# A helical minibinder against a Polaribacter universal stress protein

A methionine, with its long, flexible and nonpolar side chain, stood out from a helix at the site considered here. It belonged to a universal stress protein from Polaribacter, the target of an 80-residue minibinder. All structures and binding outcomes described here were computed predictions, with no affinity measurements behind them.

Target sequence: MNRNKYKVLVLSNLEGRNAKETLKYGIDVCKEIDGALELFCVKKPREVVTTDNPLSAMRRVNKSYIETSEKAKSLIREITKDEFFAVKTTIEFGNVKNEIEHYIASLNPDVIILGERQKRFFRLNTDSLTNFITKKYTNKVFITNKNNVVDVAISLNQIKTKGQSA

Starting binder sequence: SNKILSELEIVQIFINIKFYLKMFYPSVKPGPEFYEELEETIKNSGHKLETVKKNVIELLKKYGFSEEILKDVELILAEF

Each step altered the working design, meaning the best design so far, and was judged against it.

## The binder's first helix

Step 1, F19Y, was predicted to be tolerated but brought no gain and was not kept. It added a hydroxyl to an aromatic ring in the binder's first helix. Neither this variant nor the starting design could be placed reliably on the target, so their contacts could not be compared.

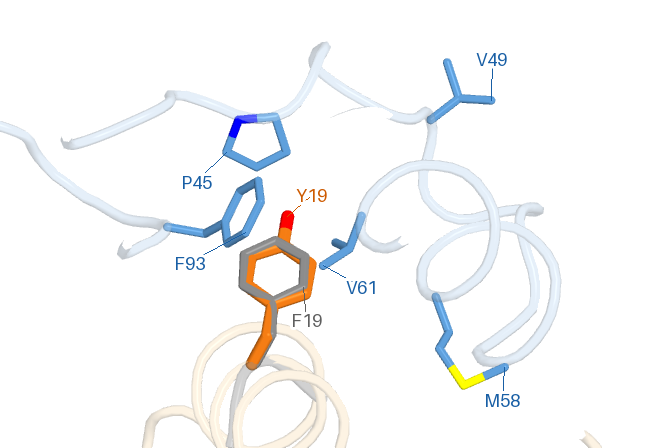
F19Y is shown with the old side chain in gray, the new one in orange, and target residues Pro45, Val49, Met58, Val61 and Phe93 in blue. These views use one predicted model apiece and draw its polar contacts as dashes; the description keeps to bonds found in a majority of the models.

Step 2 combined V11T and K18H, and the variant was predicted to bind more weakly. Threonine made a small nonpolar position more polar, while histidine replaced a long cation with a mostly neutral ring. With the binding geometry still uncertain, neither change could be blamed, and both were dropped.

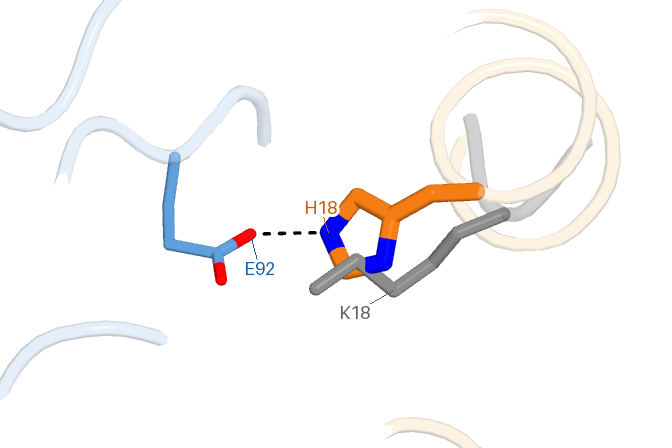
K18H is shown with target residue Glu92.

Step 3, Y20E, was predicted to be damaging. A negative charge replaced a broad aromatic surface on the same helix, but no dependable contacts were available to explain the loss. The starting sequence remained the working design.

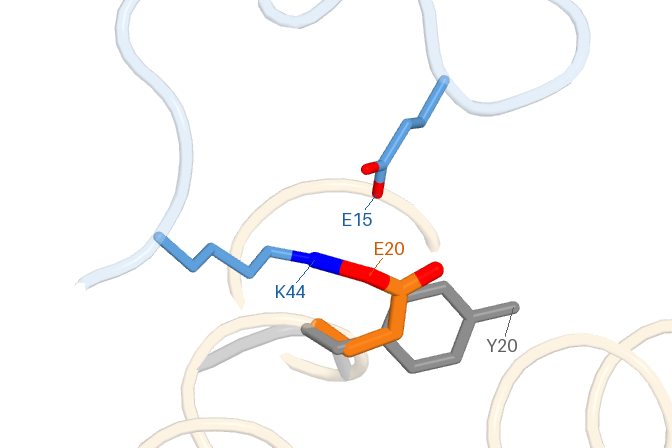
Y20E is shown with target residues Glu15 and Lys44, the old binder laid onto the new pose.

## The target helix bearing Glu99

Step 4 paired P32Y in the binder's second helix with L75M in its fourth, and was predicted to stabilize the complex. A credible binding arrangement emerged. Binder Tyr32 formed hydrogen bonds to the target's Glu99 and the backbone of Asn98, and rested against target His102, whereas binder Met75 made no consistent contact. Tyrosine offers both a ring and a hydroxyl, which plausibly suited this polar patch, although the two changes were not tested apart. Both were carried forward.

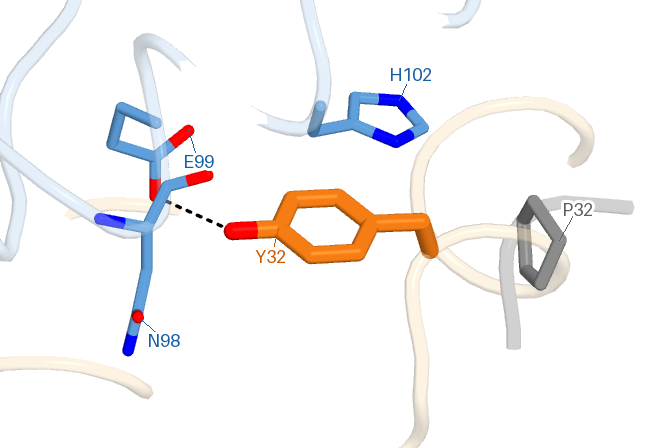
P32Y is shown with target residues Asn98, Glu99 and His102.

Step 5, K22Q in the first helix, was predicted to be advantageous and was kept. Binder Lys22 had formed a salt bridge with target Glu99, while glutamine only grazed Phe93, Gly94 and Glu99. However, binder Lys18 took over the salt bridge, and binder Leu8 gained contact with target Ile66, though binder Met23 lost target Val49. Removing one lysine may have freed the carboxylate for a better-placed one.

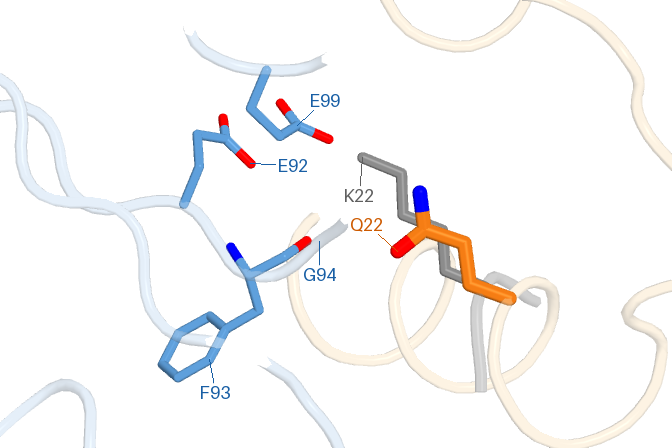
K22Q is shown with target residues Glu92, Phe93, Gly94 and Glu99.

## Between target Met58 and Asn62

Step 6, N16W, gave a variant predicted to bind far more weakly. Asn16, in the binder's first helix, had lain against target Met58 and formed a hydrogen bond to target Asn62. With tryptophan there, the binder no longer had a well-defined placement. The bulky ring may not have fitted where a small amide had, and it was discarded.

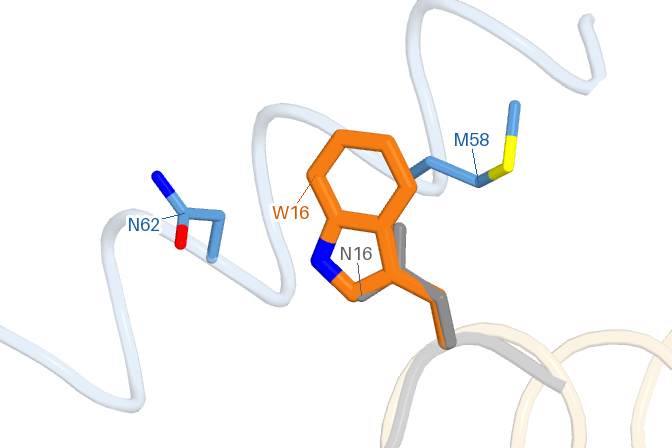
N16W is shown with target residues Met58 and Asn62.

Step 7, N16M, was predicted to destabilize the complex severely, and again the placement became unreliable. Methionine is slimmer and more adaptable than tryptophan, but it is still longer than asparagine and lacks the amide. Together the two results suggested a need for compact size, the hydrogen bond to target Asn62, or both. The binder kept Asn16.

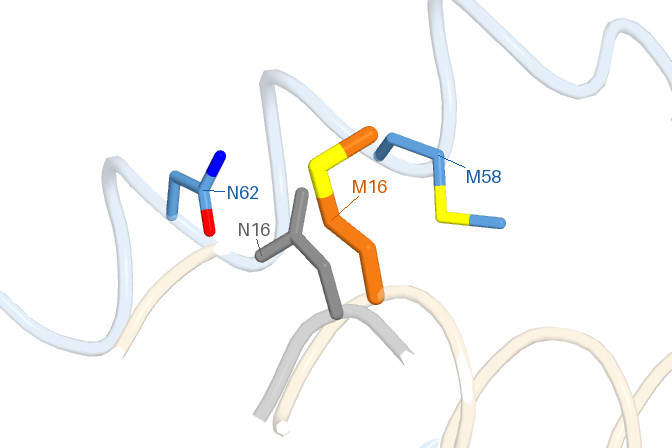
N16M is shown with target residues Met58 and Asn62.

## Target His102 and Glu92

Step 8 brought Y32N and E36D into the second helix, and the pair was predicted to leave binding about unchanged. Binder Asn32 gave up tyrosine's contacts with target Glu99, but formed hydrogen bonds to Asn98 and His102 and still touched the histidine. Binder Asp36 kept glutamate's hydrogen bond to His102 without its packing. A neutral pair can conceal opposing effects, so neither change could be judged alone. Neither was adopted.

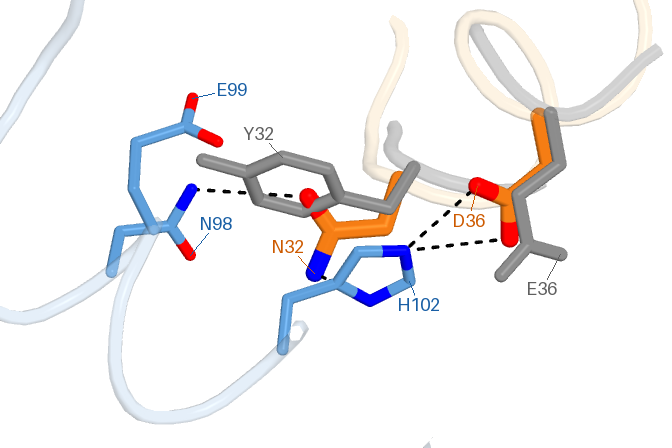
Y32N and E36D are shown with target residues Asn98, Glu99 and His102.

Step 9, F14Y, produced a design predicted to bind more tightly. In the binder's first helix, Phe14 had scarcely reached Glu92 on a target strand. Tyrosine both lay against that glutamate and formed a hydrogen bond to it. The hydroxyl probably gave the carboxylate a partner that a bare ring could not supply, and Tyr14 joined the working design.

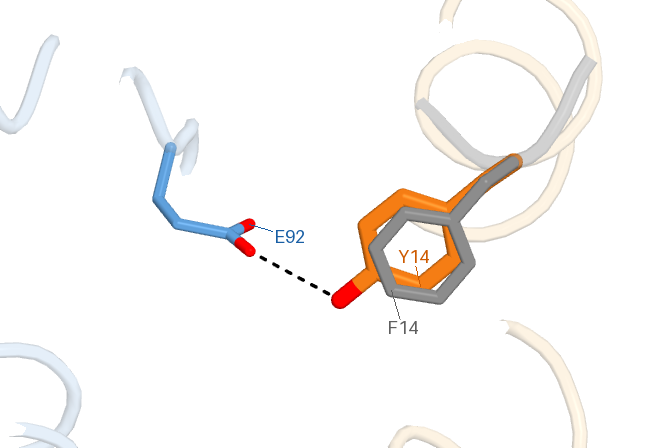
F14Y is shown with target residue Glu92.

## Along the target helix from Pro54 to Ile66

Step 10, Y20N, was predicted to be highly damaging and was rejected. Binder Tyr20 had covered target Pro54 and Met58, whereas asparagine only brushed Pro54. The effects spread along the first helix: binder Leu8 lost target Ile66, Tyr14 lost its hydrogen bond to Glu92, and Phe19 lost Met58. New contacts from binder Met23, Met75 and Glu79 to target Val49, Pro54 and Met58, respectively, did not compensate. The ring appeared to help seat the whole helix.

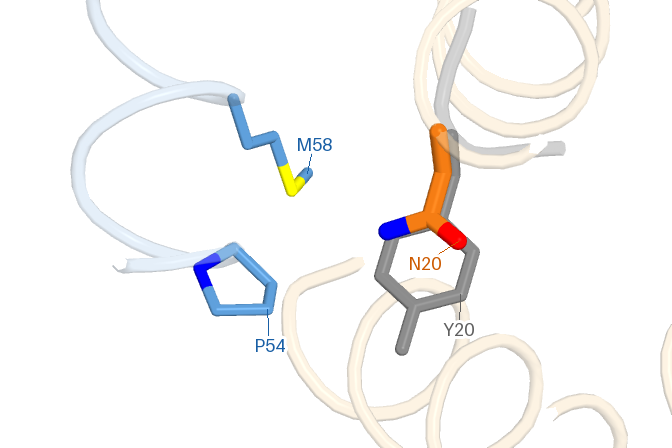
Y20N is shown with target residues Pro54 and Met58.

Step 11, L8E, was predicted to destabilize the complex greatly. Leu8, early in the binder's first helix, had nestled against target Tyr65 and Ile66. Glutamate kept only a marginal contact with Ile66, and binder Phe19 also parted from target Phe93. A carboxylate is costly to draw out of water, which probably made it a poor match for this nonpolar patch. Leucine stayed.

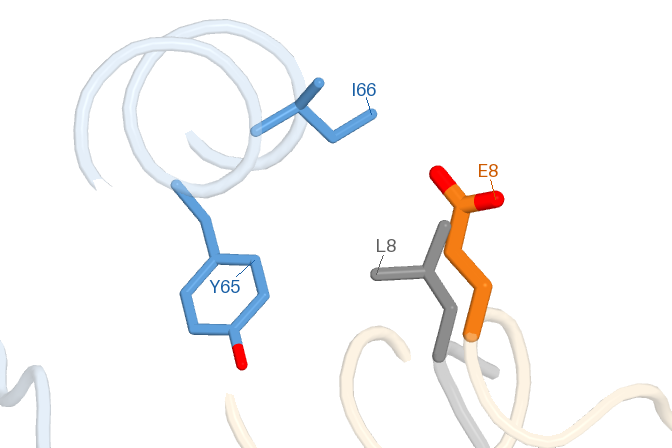
L8E is shown with target residues Tyr65 and Ile66.

Step 12 combined Q12L and Y20F, and the result was predicted to bind more tightly. Binder Leu12 preserved glutamine's contact with target Asn62 and added Tyr65. Binder Phe20 held target Pro54 but released Met58, as did binder Phe19, and the binder's C-terminal Ile76, Glu79 and Phe80 gathered around that methionine instead. Better nonpolar packing was a plausible cause, though this step alone could not assign the credit. Both changes were retained.

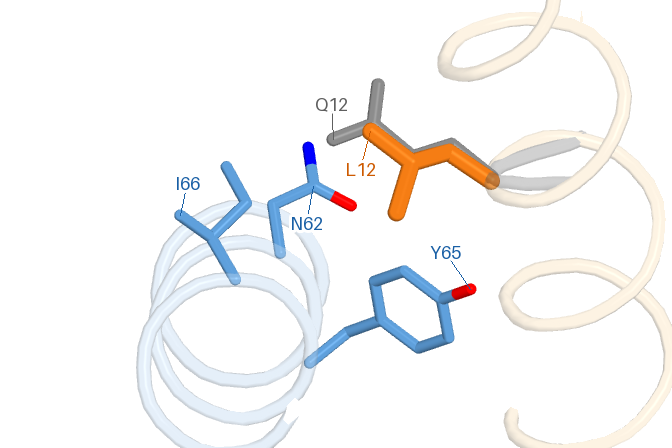
Q12L is shown with target residues Asn62, Tyr65 and Ile66.

## The second helix opposite target His102

Step 13, E36D on its own, was predicted to be advantageous and was carried forward. As before, the shorter acid kept the hydrogen bond to target His102 and lost the packing against it, so the contacts did not readily explain the gain. The result hinted that Y32N had cancelled a benefit in step 8, although the working design had changed since then.

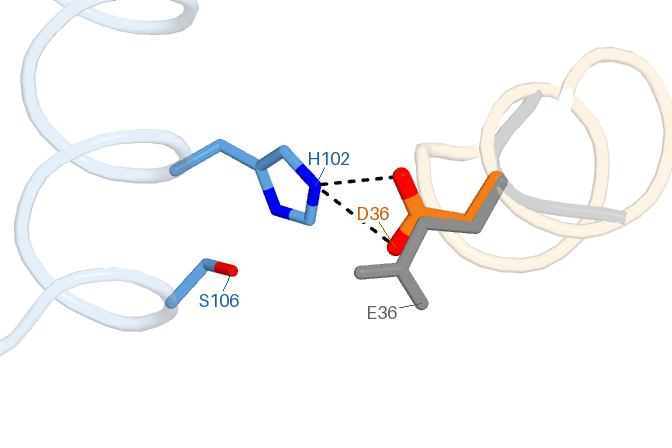
E36D is shown with target residues His102 and Ser106.

## The rings of target Pro54 and Tyr65

Step 14, the reversal F20Y, was predicted to be neutral, and the binder kept Phe20. Either ring rested on target Pro54, so the hydroxyl seemed unimportant. By inference, the gain in step 12 had come mainly from Q12L.

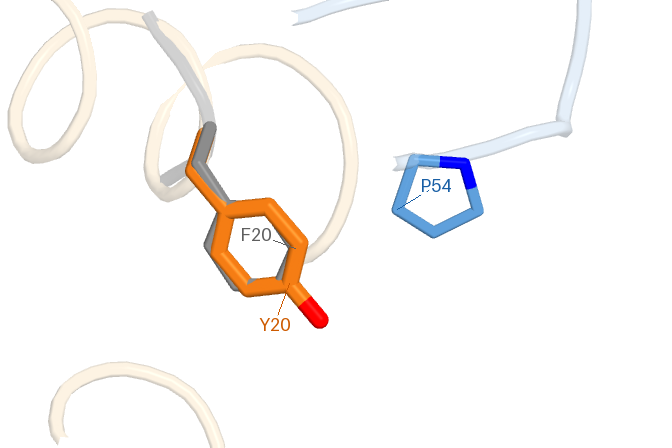
F20Y is shown with target residue Pro54.

Step 15 joined V11T to F20Y, a pair predicted to be tolerated without benefit, and neither was kept. Binder Thr11 met target Tyr65 as the similarly shaped valine had. Binder Tyr20 still touched target Pro54, though binder Phe24 lost that contact. This tolerance of threonine cast suspicion on K18H in step 2, but only tentatively, given the different background.

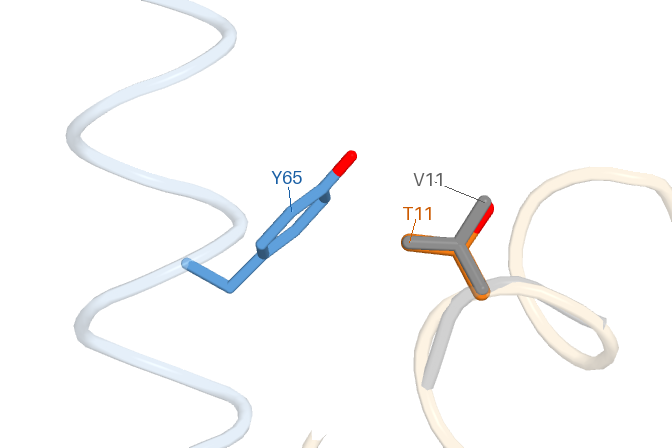
V11T is shown with target residue Tyr65.

Step 16, L12W, yielded a variant predicted to bind more weakly. Tryptophan kept leucine's contacts with target Asn62 and Tyr65 and even reached Ile66, so lost contacts were not the explanation. The large, rigid ring may have fitted less comfortably between the helices. The binder retained Leu12.

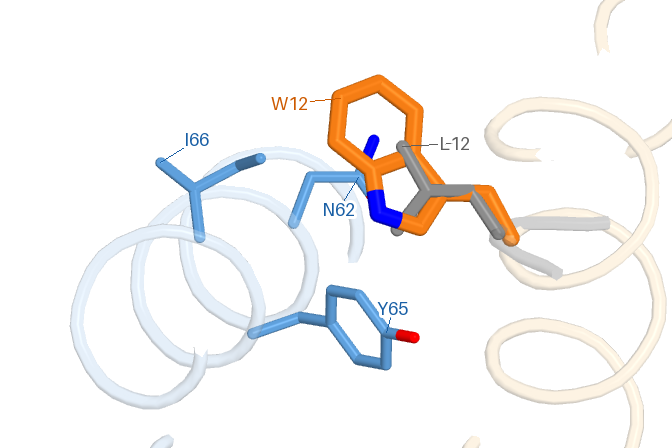
L12W is shown with target residues Asn62, Tyr65 and Ile66.

## The flanks of the interface

Step 17, Y32Q in the second helix, was predicted to destabilize the complex and was set aside. Binder Tyr32 had spanned target Asn98, Glu99 and His102, with hydrogen bonds to both the side chain and backbone of Glu99. Glutamine touched and hydrogen-bonded to His102 alone. Losing the broad ring and the hold on Glu99 was the likely cost, consistent with the penalty suspected for asparagine at this position.

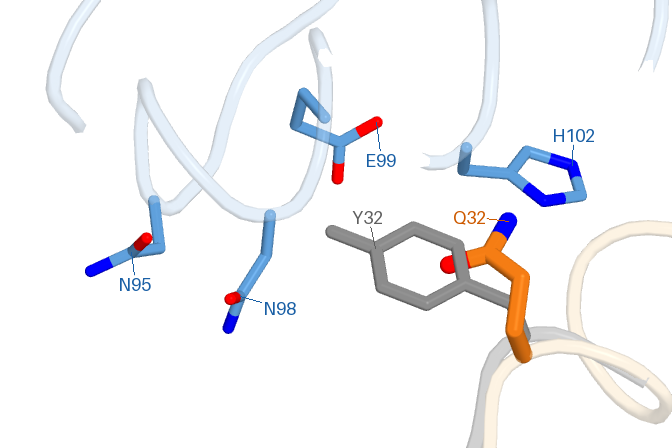
Y32Q is shown with target residues Asn95, Asn98, Glu99 and His102.

Step 18, F80M at the binder's C-terminus, was predicted to make little difference and was not adopted. Both side chains leaned on target Met58, suggesting that this loop position could use either an aromatic or a flexible nonpolar group.

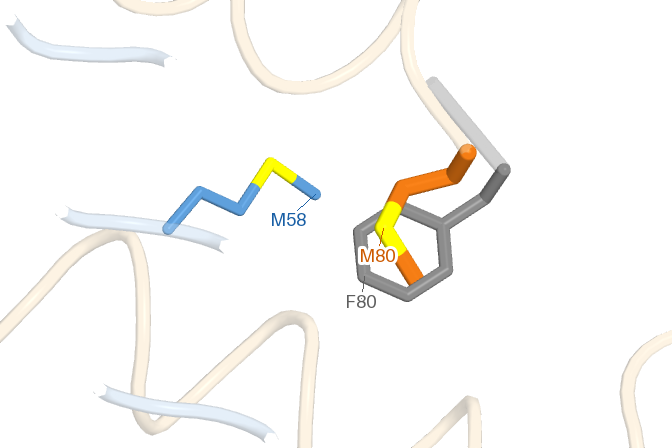
F80M is shown with target residue Met58.

## The whole interface

The best design was the one reached in step 13, carrying Q12L, F14Y, Y20F, K22Q, P32Y, E36D and L75M. It was predicted to bind far more tightly than the start, through a confidently modelled interface.

Final binder sequence: SNKILSELEIVLIYINIKFFLQMFYPSVKPGYEFYDELEETIKNSGHKLETVKKNVIELLKKYGFSEEILKDVEMILAEF

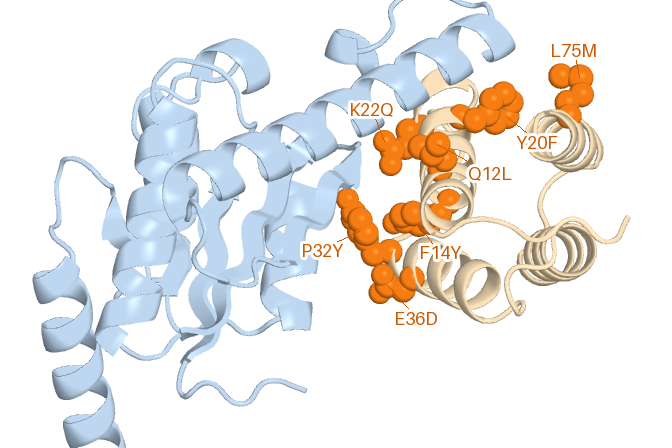
The final complex is shown with the target in pale blue, the binder in pale orange, and the side chains that differ from the start as orange spheres.

The predictions favored a largely nonpolar face on the binder's first helix. At one end, binder Leu8, Val11, Leu12 and Ile15 surrounded target Tyr65. At the other, binder Phe19 lay among target Pro45, Val48, Val49, Val61 and Phe93, with binder Met23 and Phe24 extending the surface. Position 20 did best with an aromatic ring, either phenylalanine or tyrosine, against target Pro54. Between the ends, the small polar Asn16 was preferred opposite target Asn62 and Met58, and the binder's C-terminus also covered that methionine.

On the target's polar side, the predictions favored tyrosine at binder position 14 for Glu92, and glutamine at 22 alongside a Lys18 that paired with Glu92 and Glu99. They also favored tyrosine at 32 across the Glu99 helix and aspartate at 36 for His102. The choices to avoid in the binder were a negative charge at 8, tryptophan at 12, larger hydrophobic residues at 16, and a nonaromatic polar side chain in place of the ring at 20 or 32.